Student: The target is Competence protein J (ComJ) from Pseudomonadota: MENSKNQMVDLLISHNQILVRSRAYSEKLSQWGKENIEQGAVIHKDYVIFDPLPEEAFGANVFLKLTDNFVMDENTQRCIVTPFYINNSNNVEVASAAEQFKINIKFDTSLYDLYYEICEDDEVFYKFTFVPAEIPTVAKYLMDDPWGGEKDKALKLGFL
The starting minibinder is: SEELRASIERLTEQFLFRLALKIREIVREAAGPEEAARRIAEAVERYTRVYLDQLAYIIERSQ

Co-folded model of the target and the binder:
Amino acid sequence: MENSKNQMVDLLISHNQILVRSRAYSEKLSQWGKENIEQGAVIHKDYVIFDPLPEEAFGANVFLKLTDNFVMDENTQRCIVTPFYINNSNNVEVASAAEQFKINIKFDTSLYDLYYEICEDDEVFYKFTFVPAEIPTVAKYLMDDPWGGEKDKALKLGFL
Amino acid sequence: SEELRASIERLTEQFLFRLALKIREIVREAAGPEEAARRIAEAVERYTRVYLDQLAYIIERSQ
């Protein structure tokens, strides 16, 4: 169900990356260093890249939600929160290396806690939840996972 | 190698499965056969393009 605070896209994923960004594609911001690969993310203020589920992610439904309260999905296998800045709500996108979709949710403020979830029920799906924030959160894993994530362990920002 | 073969098989299975689901969705939702045919053609082109891109990526990484 889509409305002013929820959206779903059928995103085809290539080159093992899924992005949320408040600006157009940037080759510079899309670079992965060794530590980015190890932590599963490249985190810039308005441009964030995550690893999808390894080896099984051709494409999946991606659910986008704006809410005041994050609730982790019961099917979540990885969850990361990052700070995320929106400069212009008209240019927020969810993307892969192959394609992009405008996020049609109306964002009234400029700073969010962005929650990324890798979920699996019968199929893999992804969730991005935006929660308005007053100060930037520390990027961190919110659960232990089989890919090296440890609950409450910080992720490093920027190209690494 | 056996790892490359397994990766290709998993990717191909996911591609076919998701394309089939997309086509079923289009058939359910389309107003008529002309719209369905157009949307199916678009889906096949889109899904195949990304599948081939990912396949090339997997092969390149294995070398």

Tutor: Every structure and change in binding discussed here is a computed prediction, not a measurement.

Student: The first step is Q14->R in the binder's first helix, where Q14 hydrogen-bonds to the backbone of target E56 and F58. Is the variant a weaker or stronger partner?

Tutor: Stronger, the prediction suggests, so it becomes the baseline. R14 only grazes target F58 and V124, while binder S7 settles against E56. The contacts hardly explain the gain, though positive charge may suit this acidic surface.

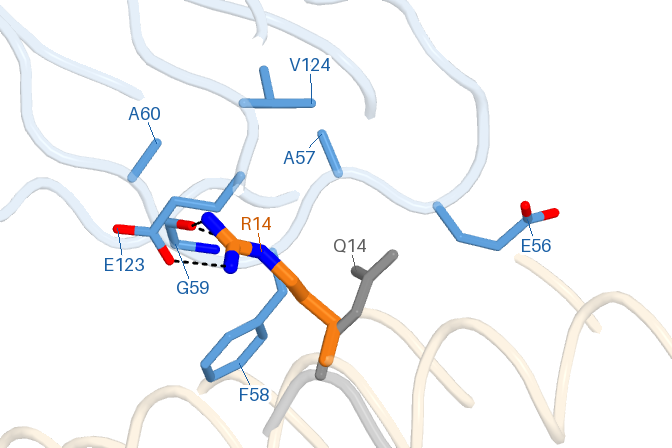
Q14->R near target E56, F58 and V124, with the old side chain gray, the new one orange and target residues blue. These views use one predicted model apiece and draw its polar contacts as dashes; the description keeps to bonds found in a majority of the models.

Student: Binder R10 forms salt bridges with target E55 and E56. Does R10->Y compromise binding?

Tutor: Yes, severely, by prediction. No reliable pose emerges, probably because tyrosine cannot replace the charge pairing.

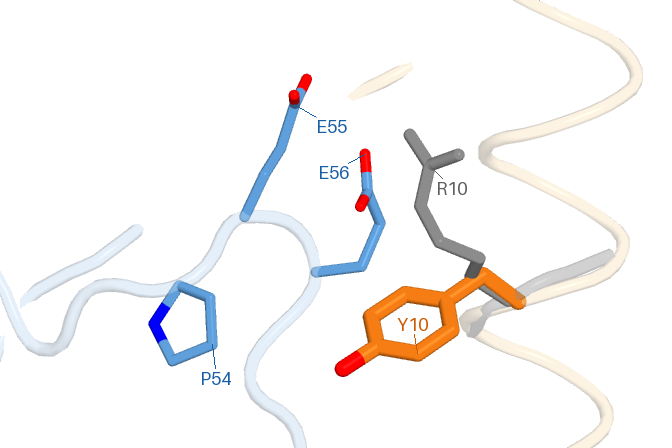
R10->Y, overlaid on the earlier pose, beside target E55 and E56.

Student: Binder S7 hydrogen-bonds to target E56, while Q54, in the second helix, contacts target S14 and the H15 backbone. Is binding better after S7->A/Q54->D, or not?

Tutor: Not. It is predicted to be much worse. D54 keeps those contacts, but A7 loses E56. The missing hydroxyl or the added negative charge could be responsible.

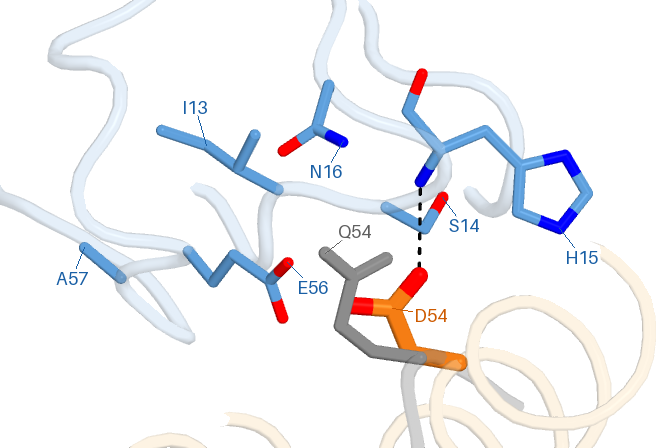
Q54->D beside target S14, H15 and E56.

Student: Binder L21 and K22 just brush target E123 and D10, respectively. What verdict would you give L21->S/K22->R?

Tutor: Favourable; predicted binding goes up, and both are carried forward. S21 hydrogen-bonds to E123, R22 forms a salt bridge with D10, and binder E25 reaches target N61, although it also nears the like-charged E123. Better polar pairing plausibly helps, but neither substitution can take sole credit.

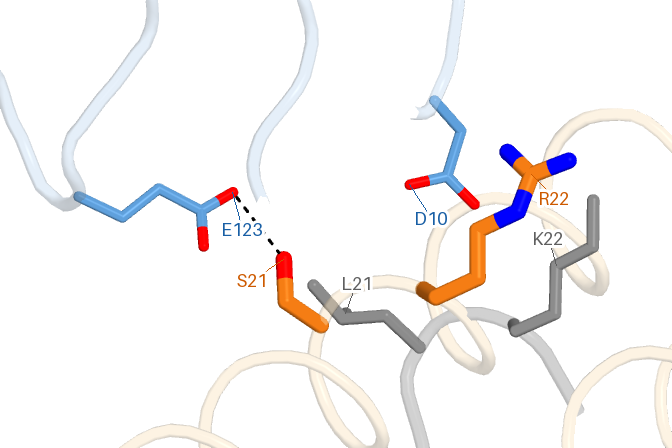
L21->S/K22->R with target D10 and E123.

Student: Binder R14 now lies against target P54 and A57 and bonds to the E55 backbone, while R22 pairs with D10. Is R14->Q/R22->K expected to increase affinity?

Tutor: No; a decrease is expected. Q14 regains its original backbone bonds, but K22 loses the salt bridge, and the hydrogen bonds from binder S21 and E25 disappear. Lysine keeps the charge, so arginine's shape may matter.

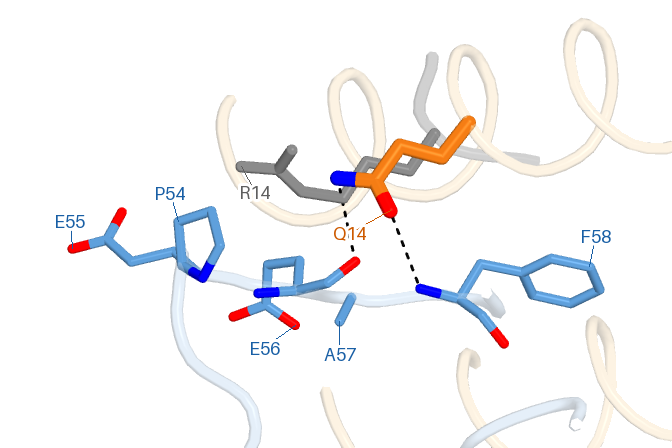
R14->Q beside target P54 through F58.

Student: Binder R18 bridges target D10 and E123, rests on F58, G59 and A60, and hydrogen-bonds to N61. Does R18->Q make a weaker or stronger partner?

Tutor: Far weaker, it appears, with no dependable pose predicted. Shorter, neutral glutamine presumably cannot span the two acids.

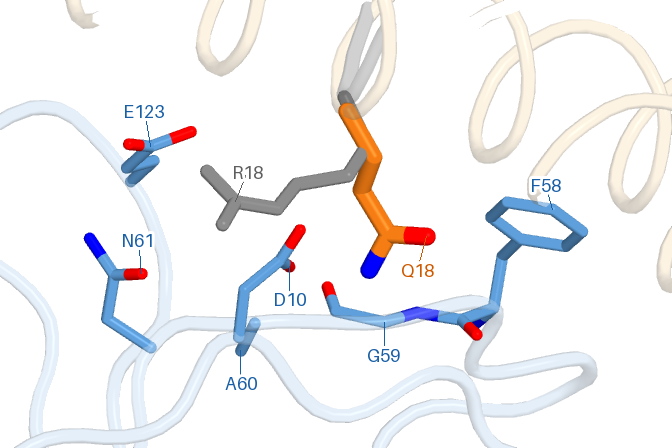
R18->Q, overlaid on the earlier pose, with target D10, F58, N61 and E123.

Student: Binder R14 contacts the target's loop around E55, and S21 bonds to target E123. Does R14->S/S21->G compromise binding?

Tutor: Yes, the predicted loss is large. Binder S14 scarcely reaches the loop, G21 has no lasting contact, and the salt bridge from R22 to target D10 goes. Lost reach could explain it, as could glycine loosening the helix.

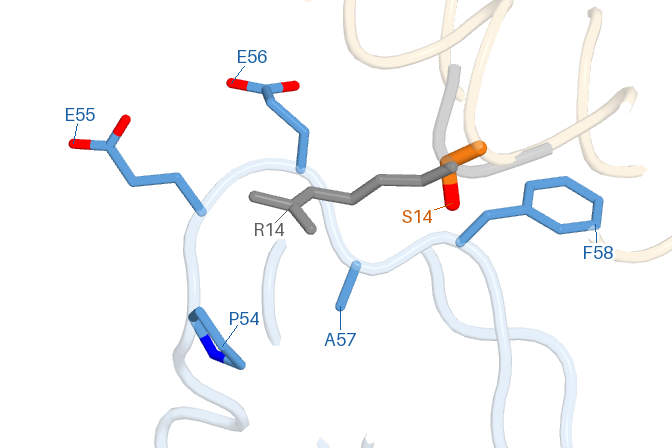
R14->S beside target P54 through F58.

Student: Binder E25 bonds to target N61 but sits near E123, and R14 still holds the loop. Is binding better after R14->L/E25->G, or not?

Tutor: Not; it is modelled as far worse. L14 rests on target E56 without hydrogen bonding, G25 loses contact, and binder R61 loses its salt bridge to E56. Any relief of charge repulsion seems outweighed.

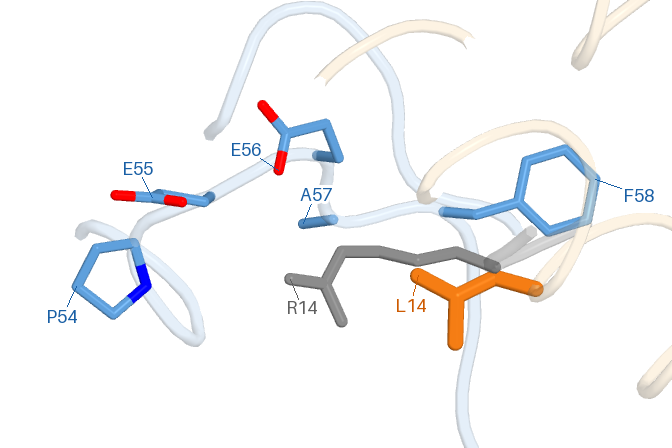
R14->L beside target E55, E56 and A57.

Student: Binder F15 packs against target F58. What is your verdict on F15->R?

Tutor: Unfavourable; predicted binding drops sharply, and the pose is uncertain. This spot probably needs a nonpolar partner for F58, despite the acids nearby.

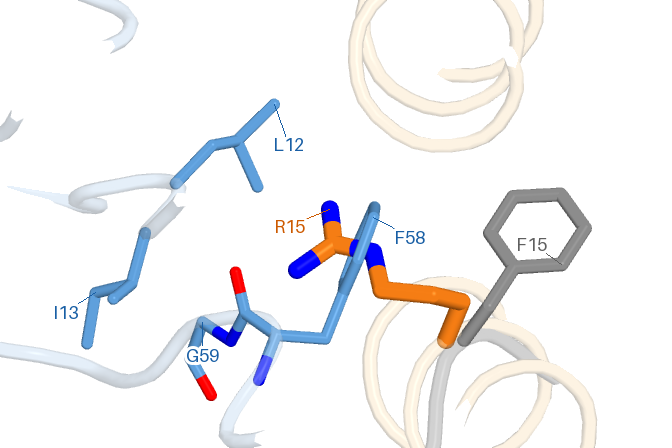
F15->R, overlaid on the earlier pose, near target L12 and F58.

Student: Binder S7 now only grazes target E56, while Y47 bonds to target D10 and covers L12 and F58. Is S7->W/Y47->E expected to increase affinity?

Tutor: No; a large decrease is expected, with no trustworthy pose. Glutamate would remove aromatic packing and put negative charge beside D10, though bulky W7 may also interfere.

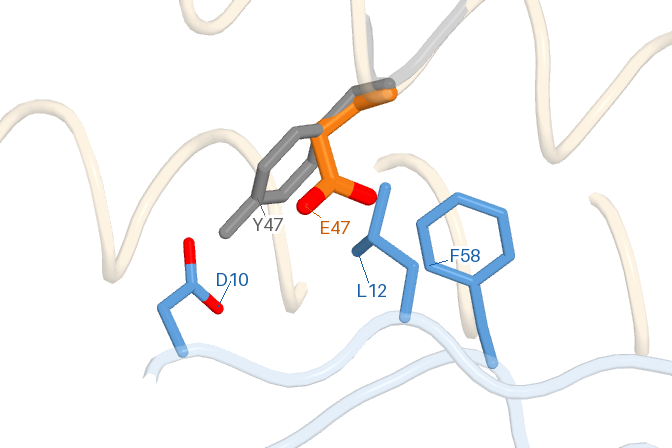
Y47->E, overlaid on the earlier pose, with target D10, L12 and F58.

Student: Binder A6 has no regular target contact, and Q54 touches target S14 and the H15 backbone. Is A6->R/Q54->N a weaker or stronger partner?

Tutor: Stronger, according to the prediction, and it becomes the baseline. N54 stays against S14 but bonds to the target's I13 backbone instead, and binder R14 gains a backbone bond to P54. R6 makes no steady contact. The shorter amide may fit better, or the extra charge may help from a distance.

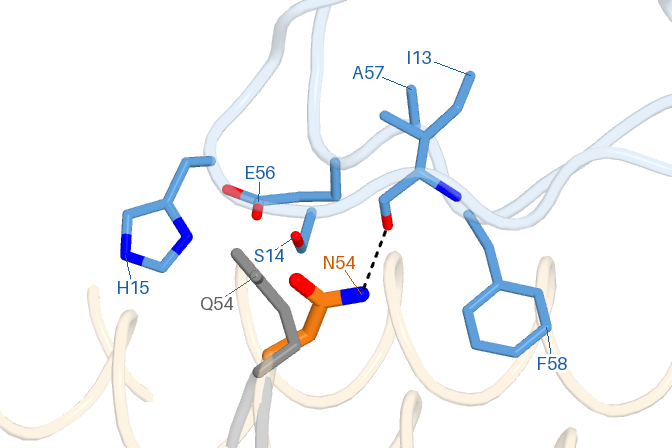
Q54->N beside target I13, S14 and H15.

Student: Binder I58, in the second helix, leans on target E56. Does I58->V compromise binding?

Tutor: No, it roughly matches the baseline in predicted binding, so I58 stays. Valine barely reaches E56, suggesting that this packing contributes little.

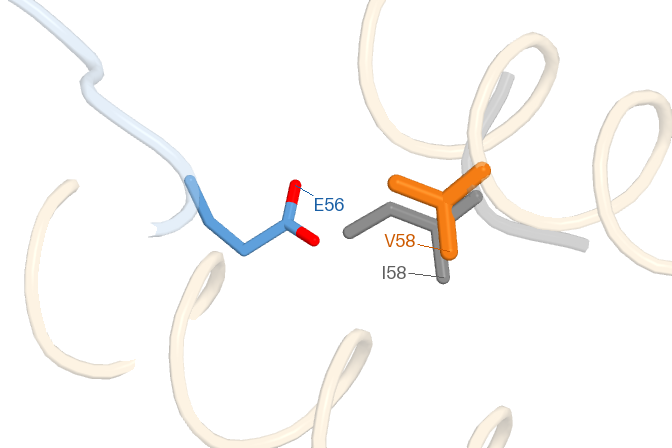
I58->V beside target E56.

Student: Is binding better after I58->H, at that same contact with target E56, or not?

Tutor: Not. The prediction is worse. Histidine still touches E56, but binder R61 loses its salt bridge there, and R14 its bond to the P54 backbone. The ring may disturb these neighbours.

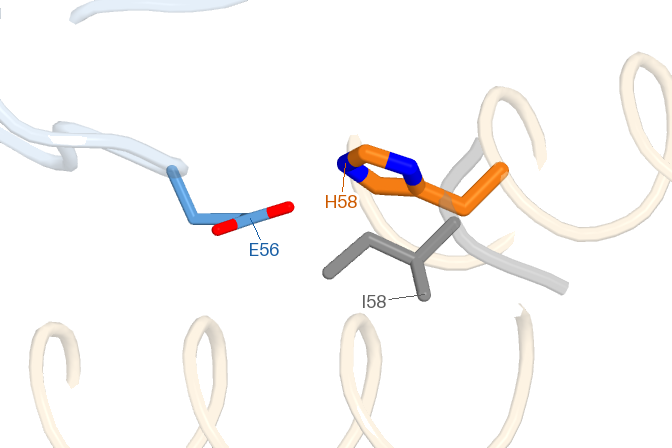
I58->H beside target E56.

Student: Binder R14 now bonds to the backbone of target P54, E55 and E56, and F17 rests on target E123. What verdict for R14->I/F17->T?

Tutor: Unfavourable; computed binding falls steeply. I14 touches target E56 and F58, T17 loses contact, and binder R18, S21 and E25 all lose hydrogen bonds. Isoleucine's side chain cannot donate hydrogen bonds, a likely cause, though T17 may contribute.

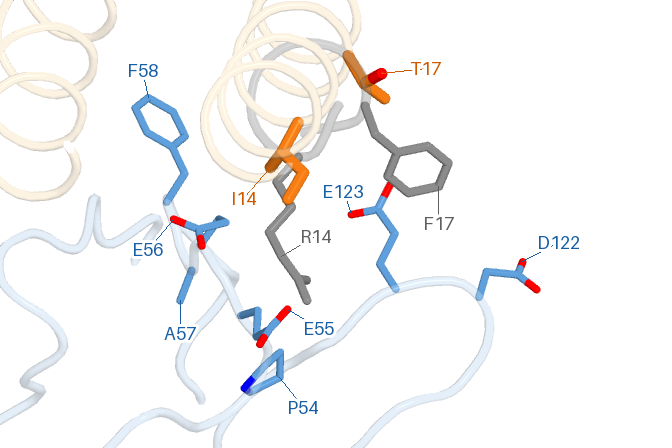
R14->I/F17->T with target P54 through F58 and E123.

Student: On this baseline, with binder R14 on that loop and R22 paired with target D10, is R14->Q/R22->K expected to increase affinity?

Tutor: No; a large decrease is expected. Both new residues only skim the target, and S21 and E25 again lose their bonds. The penalty may be greater now because R14 has more backbone bonds to give up.

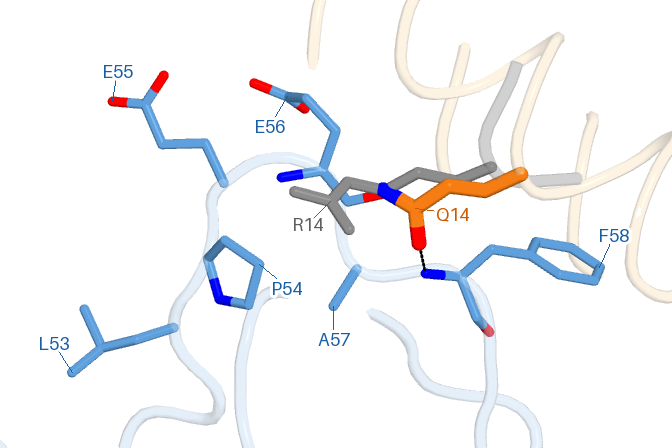
R14->Q beside target L53 through F58.

Student: Binder F17 lies against target E123. Is F17->I a weaker or stronger partner?

Tutor: Apparently neither, by prediction, so F17 stays. I17 has no steady contact, so the ring seems dispensable. That points toward position 14 in the earlier R14->I/F17->T result, although threonine is not isoleucine.

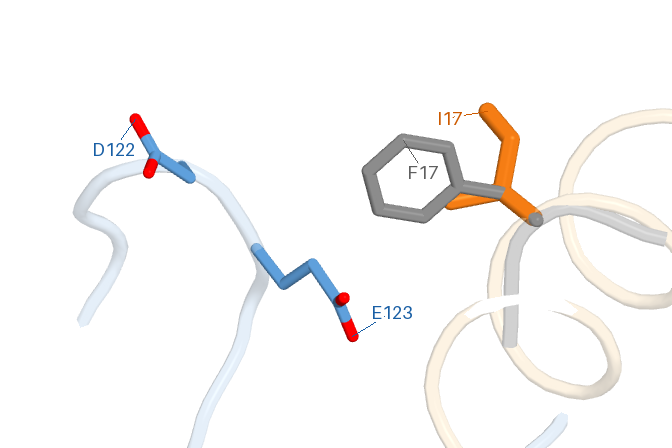
F17->I near target D122 and E123.

Student: Which design is best overall?

Tutor: The one carrying A6->R/Q14->R/L21->S/K22->R/Q54->N, predicted to bind far better than the start, with a confidently modelled interface: SEELRRSIERLTERFLFRLASRIREIVREAAGPEEAARRIAEAVERYTRVYLDNLAYIIERSQ

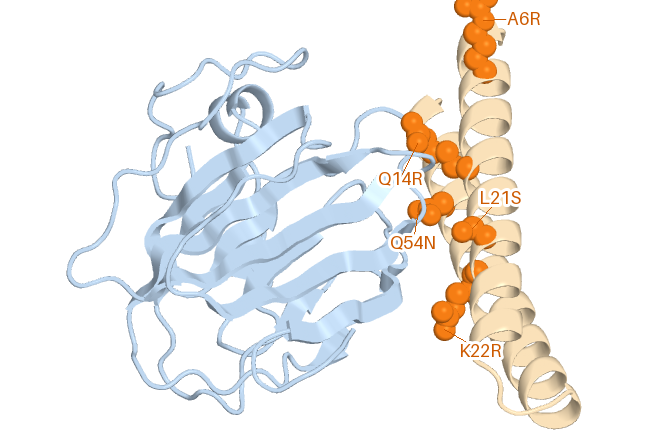
The final complex, with the target pale blue, the binder pale orange and side chains that differ from the start as orange spheres.

Student: What does this target want from a binder?

Tutor: The predictions favour a nonpolar centre ringed by arginines. Binder F15, Y47, V50 and Y51 cover target F58, with Y47 and V50 also on L12. Binder R10 and R61 pair with the acidic loop at E55 and E56, and R14 bonds to its backbone. R18, R22 and R46 converge on target D10, with R18 also reaching E123. Small polar residues fit at binder positions 21 and 54, though they only come in paired substitutions, and V50, Y51, R46 and R61 are supported by contacts alone.

Binder position 17 tolerates isoleucine, and 58 tolerates valine but fares worse with histidine. The predictions argue against replacing R10, R14 or R18 with neutral residues and against putting charge at 15. Less certainly, they discourage acids at 47 or 54, lysine at 22, and glycine at 21 or 25.